# Fitting a nanobody to the helical face of an anti-sigma factor antagonist

The site on this anti-sigma factor antagonist from Alteromonadaceae posed a problem of mixed chemistry. Its helices presented aliphatic and aromatic side chains, interspersed with small residues and accompanied by lysines and arginines. A binder had to cover an uneven nonpolar surface while accommodating the positive charges beside it. All structures and binding changes described here were predicted by a computational model, and none was observed experimentally.

Target sequence: MKISTQALPQNELLISIEGEFDALGCQSTKNEWDAISTQDNQLDIVLDLSATTFLDSSGVGAIVFLFKRIRAKRGSMKICGANGQPLELLDLLRVHRAIPITSSLHH

Starting nanobody (VHH): QVQLVETGGGLVQTGGSLRLSCKASGRTFIIDELGWFRQAPGKERDFVAKIFVVFGDTTYADSVKGRFTISRDNASNMVYLLMNNLKPEDTAVYYCAADGFGSLSESLGLDADYWGQGTQVTVSS

Computed backbone of the complex, before any changes:
């Protein structure tokens, strides 16, 4: 699992997840999740799952972890590019009720 | 579809220690936070401690910081509350609680999705 970040215009942060978004991937990237979630400033997050090949409940847990912490600091989060098995799991767990999910990449 | 069962309550002297356990069963993969609440006689139910499942981050009520420790065993779906240096004001029914991923709340609170039956803790002088 590879996590990368890119600052976008208008105070958006693009987070991209490549590969398997699972328990092992979450543990190996915990410091990155903590660093993003503990920033003092308001952030608007775009989580790009277009290169995510697998998602399990641990991966969804990491998404929700970040979402709740960003929302507490008056930021926002949306998910883009999810497809295949990751999208099916997000739908099964009804994540779209709390976090907007779109099929297209931003821009 | 998630059941929570508390054990480990009882009678203990002031300054003593007790460990509560909460077993989660059913569709436990949907749980994102677990925690403990307590209700003293004639009082409202109050937050004690919580743990976030995926990263193990913990939060405590000010009244229990430094005395109570929440922990989780991922393999067994067990959540523990180790209570040290117990005081008479800790006397209450202790409840295990959990939120699932679809929760609209910002964090685990009194509107939690799942609750256990409670276990009595009595601290004598």
């Amino acid at each position: 699992m590879k996590i990368s970040t890119q600052a976008l215009p208008q105070n958006e942060l693009l987070i991209s997840i490549e590969g398997e978004f699972d328990a092992l991937g979450c543990q190996s990237t915990k410091n990155e999740w903590d660093a993003i979630s503990t920033q003092d400033n308001q952030l608007d997050i775009v989580l790009d799952l277009s290169a995510t090949t697998f998602l399990d409940s641990s991966g969804v847990g990491a998404i929700v972890f970040l979402f709740k912490r960003i929302r507490a600091k008056r930021g926002s989060m949306k998910i883009c590019g999810a497809n295949g098995q990751p999208l099916e799991l997000l739908d099964l767990l009804r994540v779209h009720r709390a976090i907007p999910i779109t099929s297209s990449l931003h821009h | 579809q998630v059941q929570l069962v508390e054990t480990g309550g009882g009678l203990v002297q002031t300054g003593g220690s007790l460990r509560l356990s909460c077993k989660a069963s059913g569709r436990t993969f949907i749980i994102d936070e677990l925690g403990w609440f307590r209700q003293a006689p004639g009082k409202e139910r109050d937050f004690v401690a919580k743990i976030f499942v995926v990263f193990g981050d913990t939060t405590y009520a000010d009244s229990v910081k430094g005395r109570f420790t929440i922990s989780r065993d991922n393999a067994s779906n067990m959540v523990y509350l180790l209570m040290n240096n117990l005081k008479p004001e800790d006397t209450a029914v202790y409840y295990c609680a959990a939120d699932g991923f679809g929760s609209l709340s910002e964090s685990l609170g009194l509107d939690a999705d799942y609750w256990g039956q409670g276990t009595q803790v009595t601290v004598s002088s």

Numbering runs sequentially along each chain, without an antibody scheme. In the starting model, the binder's CDR2 residues F52, V54 and F55 covered a patch around target G61, A62 and F65, while binder D57 formed salt bridges with target K30 and R69. From CDR1, F29 rested on target L93, and D32 and E33 paired with target K68. F101 of CDR3 lay between target S57, V64 and L93.

## Trial 1

The binder changes F29T/V54W/F55D/F101M were predicted to destabilize the complex. The variant could not be placed reliably, so its new contacts were unknown. It lacked the rings that had covered target L93, W33 and V64, carried a bulky indole where valine had fitted against target G61 and A62, and put a carboxylate at a largely nonpolar contact. Any of these could have contributed, and the starting design was kept.

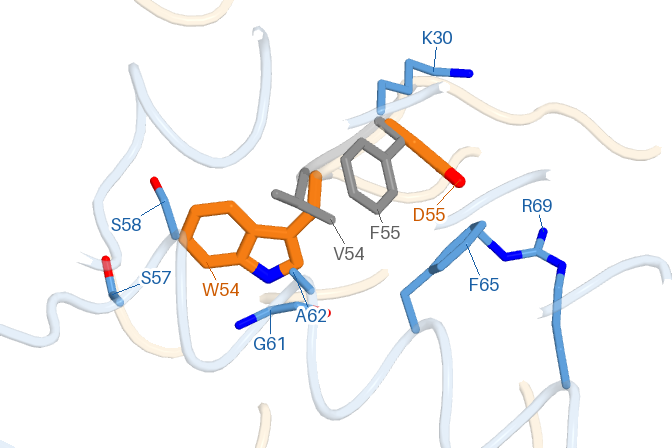
V54W and F55D laid onto the earlier design's pose, with old side chains in gray, new ones in orange and target residues, including K30, G61, A62 and F65, in blue. The close-ups each come from a single predicted structure, whose polar contacts are dashed; the text follows the consensus of the predictions, so the two can differ.

## Trial 2

With F55L alone, the modelled interface deteriorated. The CDR2 phenylalanine had nestled among target C26, K30, W33, A62 and F65, and no dependable pose emerged for the leucine variant. Leucine is also hydrophobic, which suggested that this pocket needed the reach or flat face of a ring as well. F55 stayed.

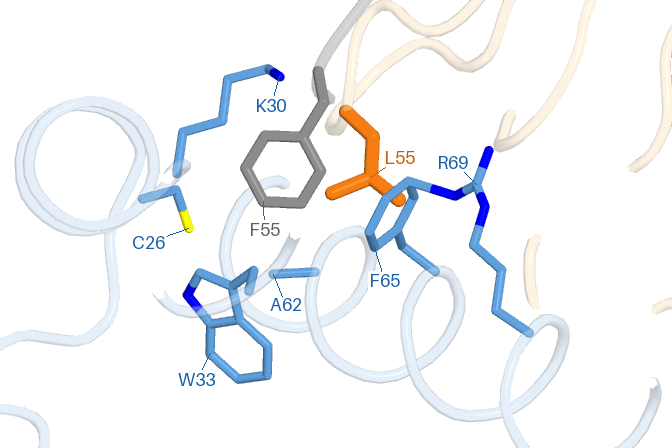
F55L superimposed on the earlier pose, with target C26, K30, W33, A62, F65 and R69.

## Trial 3

F52H/F55I/S105E/E106Y was predicted to destabilize the complex and was set aside. In CDR2, F52 had covered target V64 and F65, next to the pocket holding F55. In CDR3, S105 and E106 had only grazed target K68, with E106 also near R71. The variant's placement was uncertain. Losing both CDR2 phenylalanines seemed the likelier cause, though the changes could not be separated.

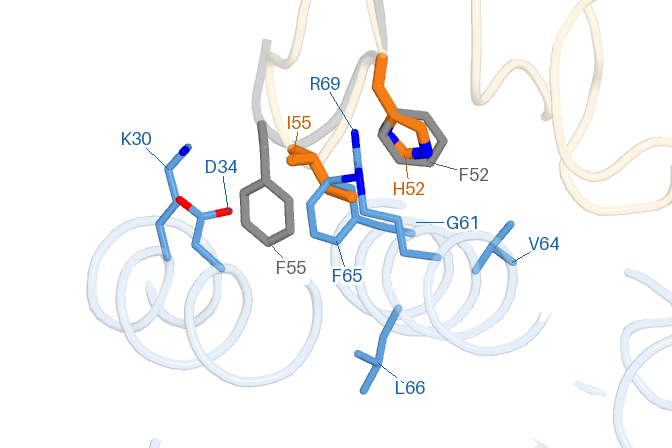
F55I and F52H laid onto the earlier pose, near target K30, V64, F65 and R69.

## Trial 4

The modelled interface deteriorated with F55G. Glycine removed the whole side chain that had spanned target W33, A62 and F65, and it probably loosened the CDR2 backbone too. The model settled on no trustworthy arrangement, but the result agreed with F55L in pointing to a need for a ring here. The starting sequence remained the best design so far.

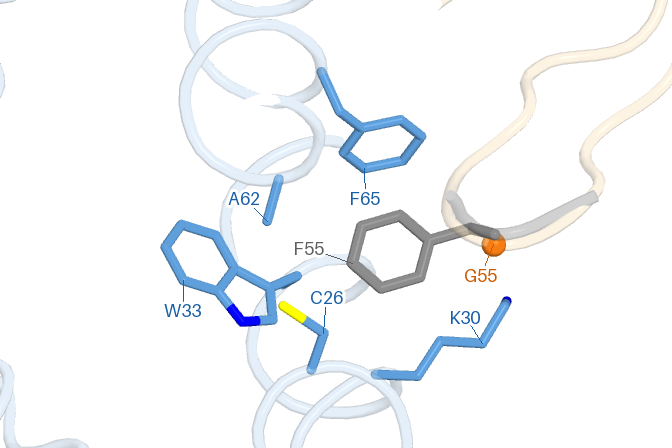
F55G overlaid on the earlier pose, with target C26, K30, W33, A62 and F65.

## Trial 5

E106K was predicted to stabilize the complex, and it became part of the best design so far. The CDR3 glutamate had made only glancing contact with target K68 and R71, whereas the lysine formed a backbone hydrogen bond to K68. Charge alone would have argued against a lysine near these basic residues. Because the new bond used the main chain, the benefit may have come from how the loop sat.

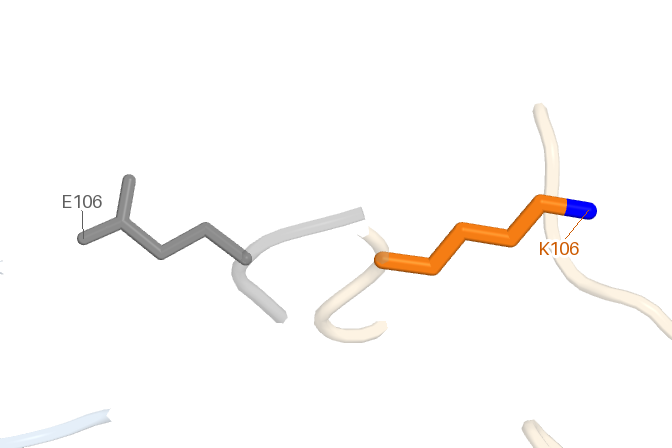
E106K with the old binder laid onto the new pose, and no target residue near enough to be drawn.

## Trial 6

I30V left the modelled interface essentially unchanged. Both isoleucine and valine at this CDR1 position only brushed target L93, so trimming one carbon apparently mattered little. I30 was retained.

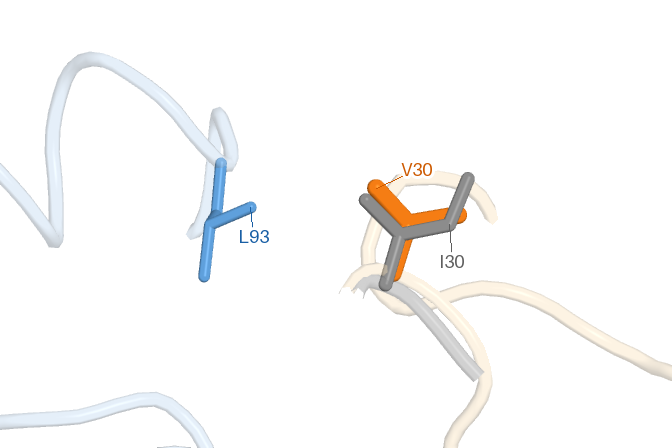
I30V beside target L93.

## Trial 7

With D32G, the modelled interface deteriorated. The CDR1 aspartate's salt bridge to target K68 disappeared, and glycine made no lasting contact. Binder I31 gained contact with target V60, but binder V54 lost target A62, and binder F101 lost target V60 and G61. Removing one side chain thus seemed to disturb the seating of the other loops, and the change was dropped.

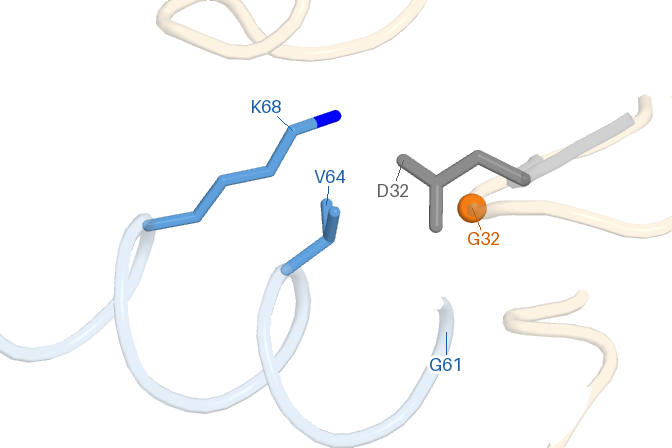
D32G with target G61, V64 and K68.

## Trial 8

D32E was predicted to destabilize the complex. Glutamate preserved the salt bridge to target K68 and also lay against that side chain, so the contacts did not explain the loss. The longer, more flexible side chain may have been costlier to hold in place. The aspartate was kept.

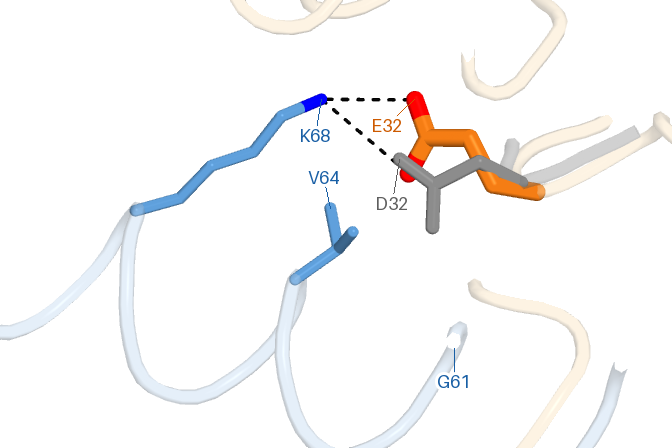
D32E with target G61, V64 and K68.

## Trial 9

With D32Y/F55Y/F101Y/S105E, the modelled interface improved, and all four changes were carried forward alongside K106. Binder Y32 exchanged the salt bridge for packing against target V64 and K68, plus a hydrogen bond to K68. Y55 held on to target K30, W33, A62 and F65, gave up C26 and hydrogen-bonded to T29. Y101 kept the ring's contacts with target V60, G61, V64 and L93 and added hydrogen bonds to the backbone of S57 and G61. E105 rested on target A98, where serine had only skimmed R71.

Elsewhere, the backbone hydrogen bond of binder L104 moved from target R71 to K68. Binder E33 lost its salt bridge to K68, and binder D57 no longer sat close to the like charge of target D34. Tyrosine plausibly suited these sites by combining ring packing with a hydroxyl for nearby polar groups, but no single change could be credited.

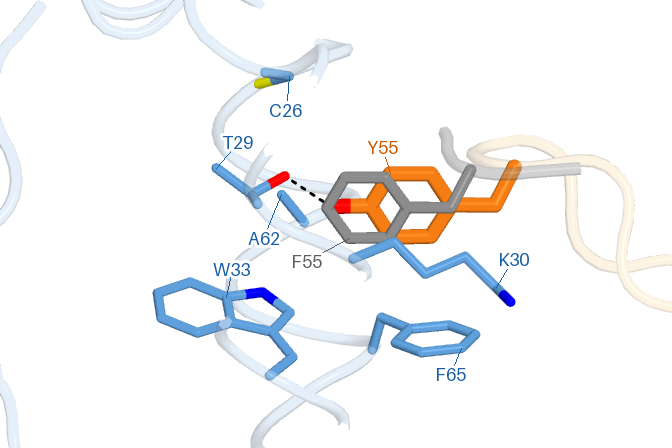
F55Y among target C26, T29, K30, W33, A62 and F65.

## Trial 10

L104R was predicted to destabilize the complex severely. This CDR3 leucine had lain against target V64, V95 and A98 while its backbone bonded to K68. No reliable pose was found with arginine, whose long, charged side chain was probably ill suited to a nonpolar patch next to a lysine. The change was discarded.

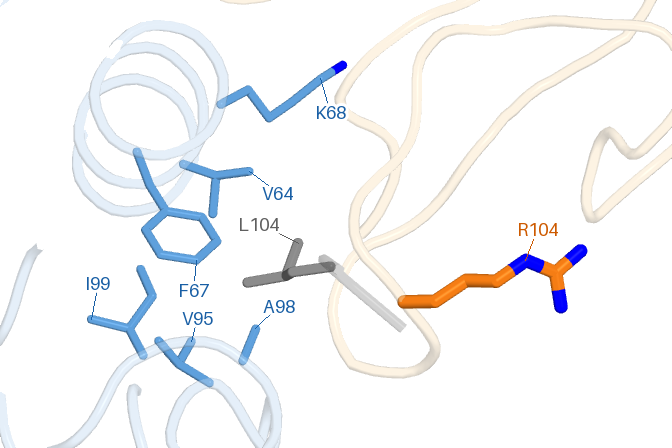
L104R with target V64, F67, K68, V95, A98 and I99.

## Trial 11

The modelled interface improved with L104I, which joined the best design so far. Isoleucine kept the contacts with target V64 and A98 and the backbone bond to K68, and it traded V95 for F67 and I99. The two side chains have the same size and similar hydrophobicity, so the gain was most likely one of shape, with branching nearer the backbone fitting this patch better.

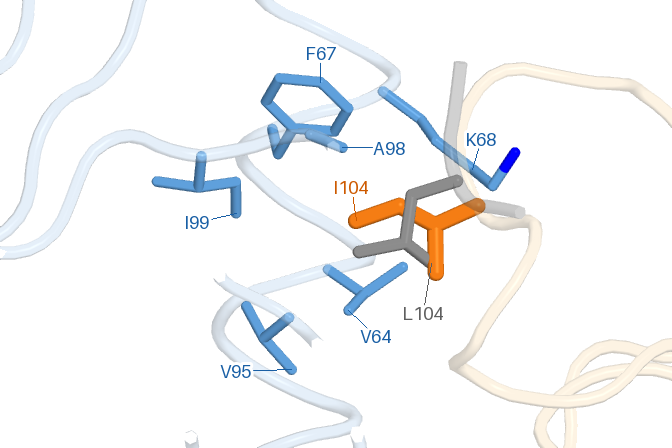
L104I with target V64, F67, K68, V95, A98 and I99.

## Trial 12

With F29N/Y55R/Y101L/I104L, the modelled interface deteriorated sharply, and nothing was carried forward. The changes removed the ring on target L93, replaced the tyrosines bonded to target T29 and to the S57 and G61 backbone, and undid the preceding gain. The variant could not be positioned with confidence. Only the return to leucine at 104 had been compared on its own, so the size of the loss could not be apportioned.

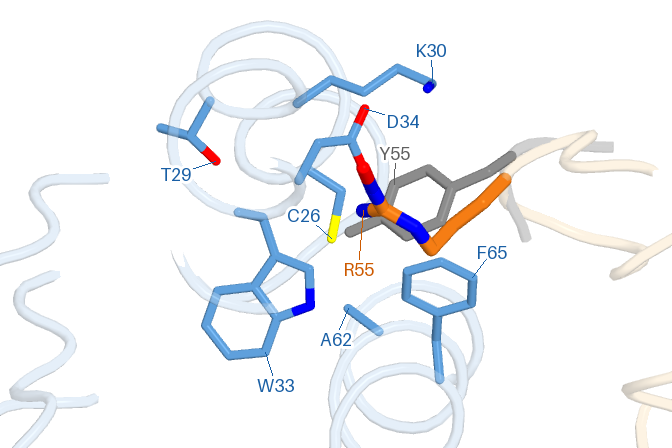
Y55R near target T29, K30, W33, D34 and F65.

## Trial 13

Y101W was predicted to destabilize the complex strongly. Tryptophan still covered target V60, G61, V64 and L93, but the hydrogen bonds to the S57 and G61 backbone were gone, and binder I30 lost its packing against L93. An aromatic ring alone was evidently insufficient at this CDR3 position. The missing hydroxyl, the extra bulk or both could have been responsible, and Y101 stayed.

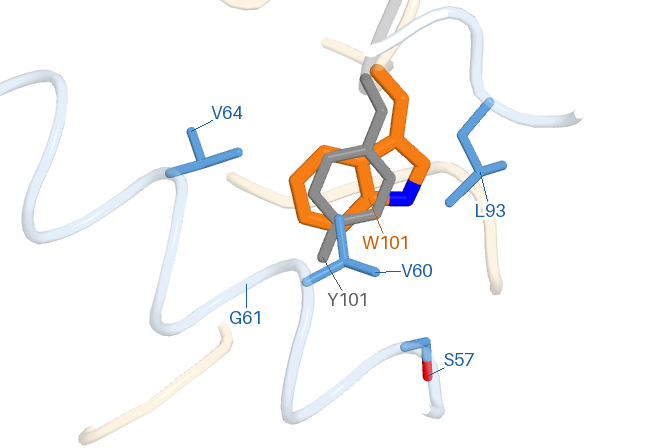
Y101W with target S57, V60, G61, V64 and L93.

## Trial 14

The reversion E105S made no appreciable difference to the modelled interface. Glutamate had leaned on target R71 and A98, and serine instead made a backbone hydrogen bond to R71. This hinted that the gain in trial 9 owed more to the tyrosines as a group than to the glutamate, although the neighbouring residue had since changed. The best design so far kept E105.

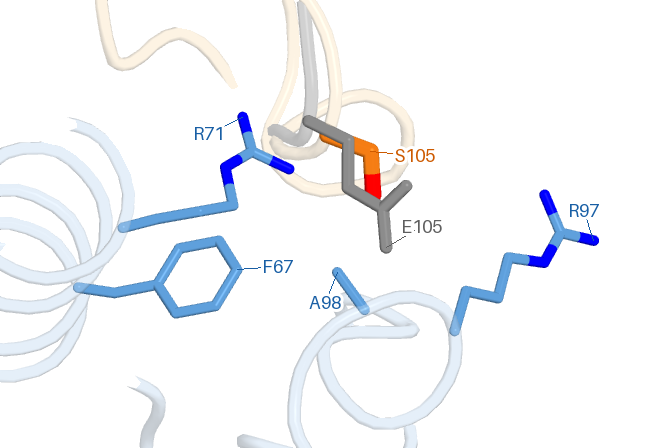
E105S with target F67, R71, R97 and A98.

## Trial 15

I30L/Y32F/V54G/Y101R caused a large deterioration of the modelled interface and was rejected. In CDR1, L30 scarcely reached target L93, and F32 shifted from target V64 and K68 to V60 and L93. G54 lost valine's fit against target S58, G61 and A62, leaving faint contact with C26 and S58. R101 retained only target L93 and formed none of tyrosine's hydrogen bonds.

The disruption spread to unchanged binder residues. Y55 came off target F65, I104 lost its backbone bond to K68, and D57 lost its salt bridge to R69 while approaching the like charge of D34. Binder F52 gained contact with target K68. The pattern suggested a shift of the whole interface that could not be pinned on one change.

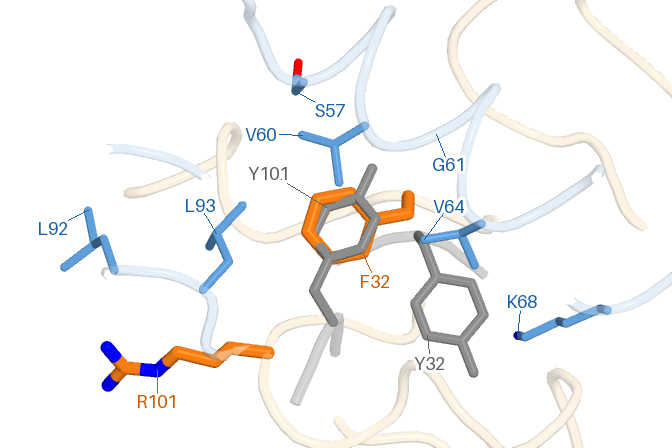
Y101R and Y32F near target S57, V60, G61, V64, K68 and L93.

## Trial 16

F52N was predicted to destabilize the complex greatly. The CDR2 ring had covered target V64 and F65, whereas the small, polar asparagine hardly reached F65. Binder Y32 gained contact with target G61, but binder V54 lost target A62, and binder Y101 lost its bond to the G61 backbone. F52 appeared both to bury nonpolar surface and to keep its neighbours in position, and it was retained.

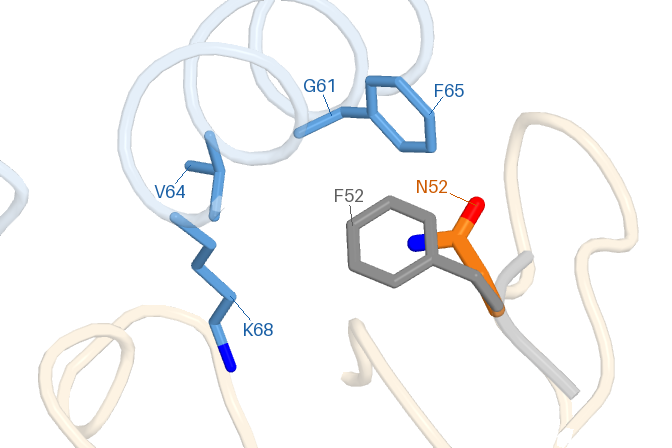
F52N with target G61, V64, F65 and K68.

## Trial 17

With Y32S, the modelled interface deteriorated markedly, so Y32 was kept. Tyrosine had lain across target V64 and K68, while serine made no persistent contact. A new main-chain hydrogen bond joined binder G102 to target L93, but binder V54 again lost target A62, and binder Y101 lost its bond to G61. Since serine also carries a hydroxyl, the ring and its reach were probably what mattered.

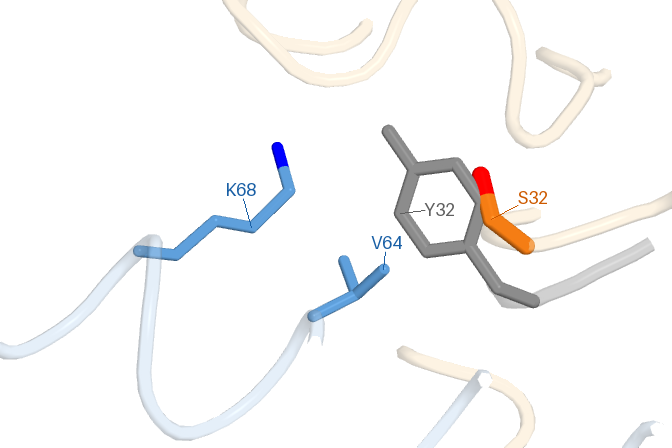
Y32S with target V64 and K68.

## The resulting design

The best design overall came from trial 11 and carried D32Y/F55Y/F101Y/L104I/S105E/E106K. Its modelled interface was greatly improved over the start, and the pose was predicted with confidence.

Final sequence: QVQLVETGGGLVQTGGSLRLSCKASGRTFIIYELGWFRQAPGKERDFVAKIFVVYGDTTYADSVKGRFTISRDNASNMVYLLMNNLKPEDTAVYYCAADGYGSIEKSLGLDADYWGQGTQVTVSS

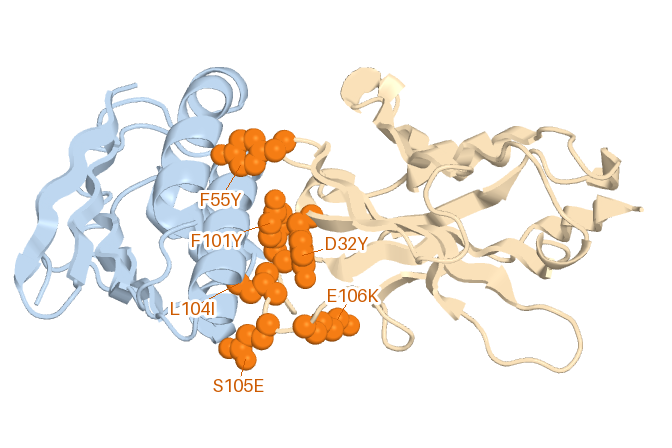
The whole final complex, with the target in pale blue, the binder in pale orange and the side chains that differ from the start as orange spheres.

## What this target wants from a binder

The predictions favored aromatic coverage of the helix around target G61, V64 and F65, supplied by all three loops. Binder position 52 suited phenylalanine, and position 32 suited a tyrosine lying across target V64 and K68. Position 55 called for a ring beside target W33, where tyrosine also reached T29. At position 101 the preferred residue was tyrosine, which bonded to the target backbone at S57 and G61.

Position 104 favored an aliphatic side chain against target F67, A98 and I99, with isoleucine ahead of leucine. Lysine was preferred to glutamate at 106, and both 104 and 106 engaged target K68 through their backbones. Binder F29, V54 and D57 supplied further contacts but were never changed alone, while positions 30 and 105 tolerated the single changes tried.

The predictions argued against shrinking the rings at 32, 52 or 55, enlarging 101 to tryptophan, or placing arginine at 104. They also gave little reason to add acidic residues simply because the site carried lysines and arginines. They favored well-fitted nonpolar side chains, with hydrogen bonds wherever the target offered a partner.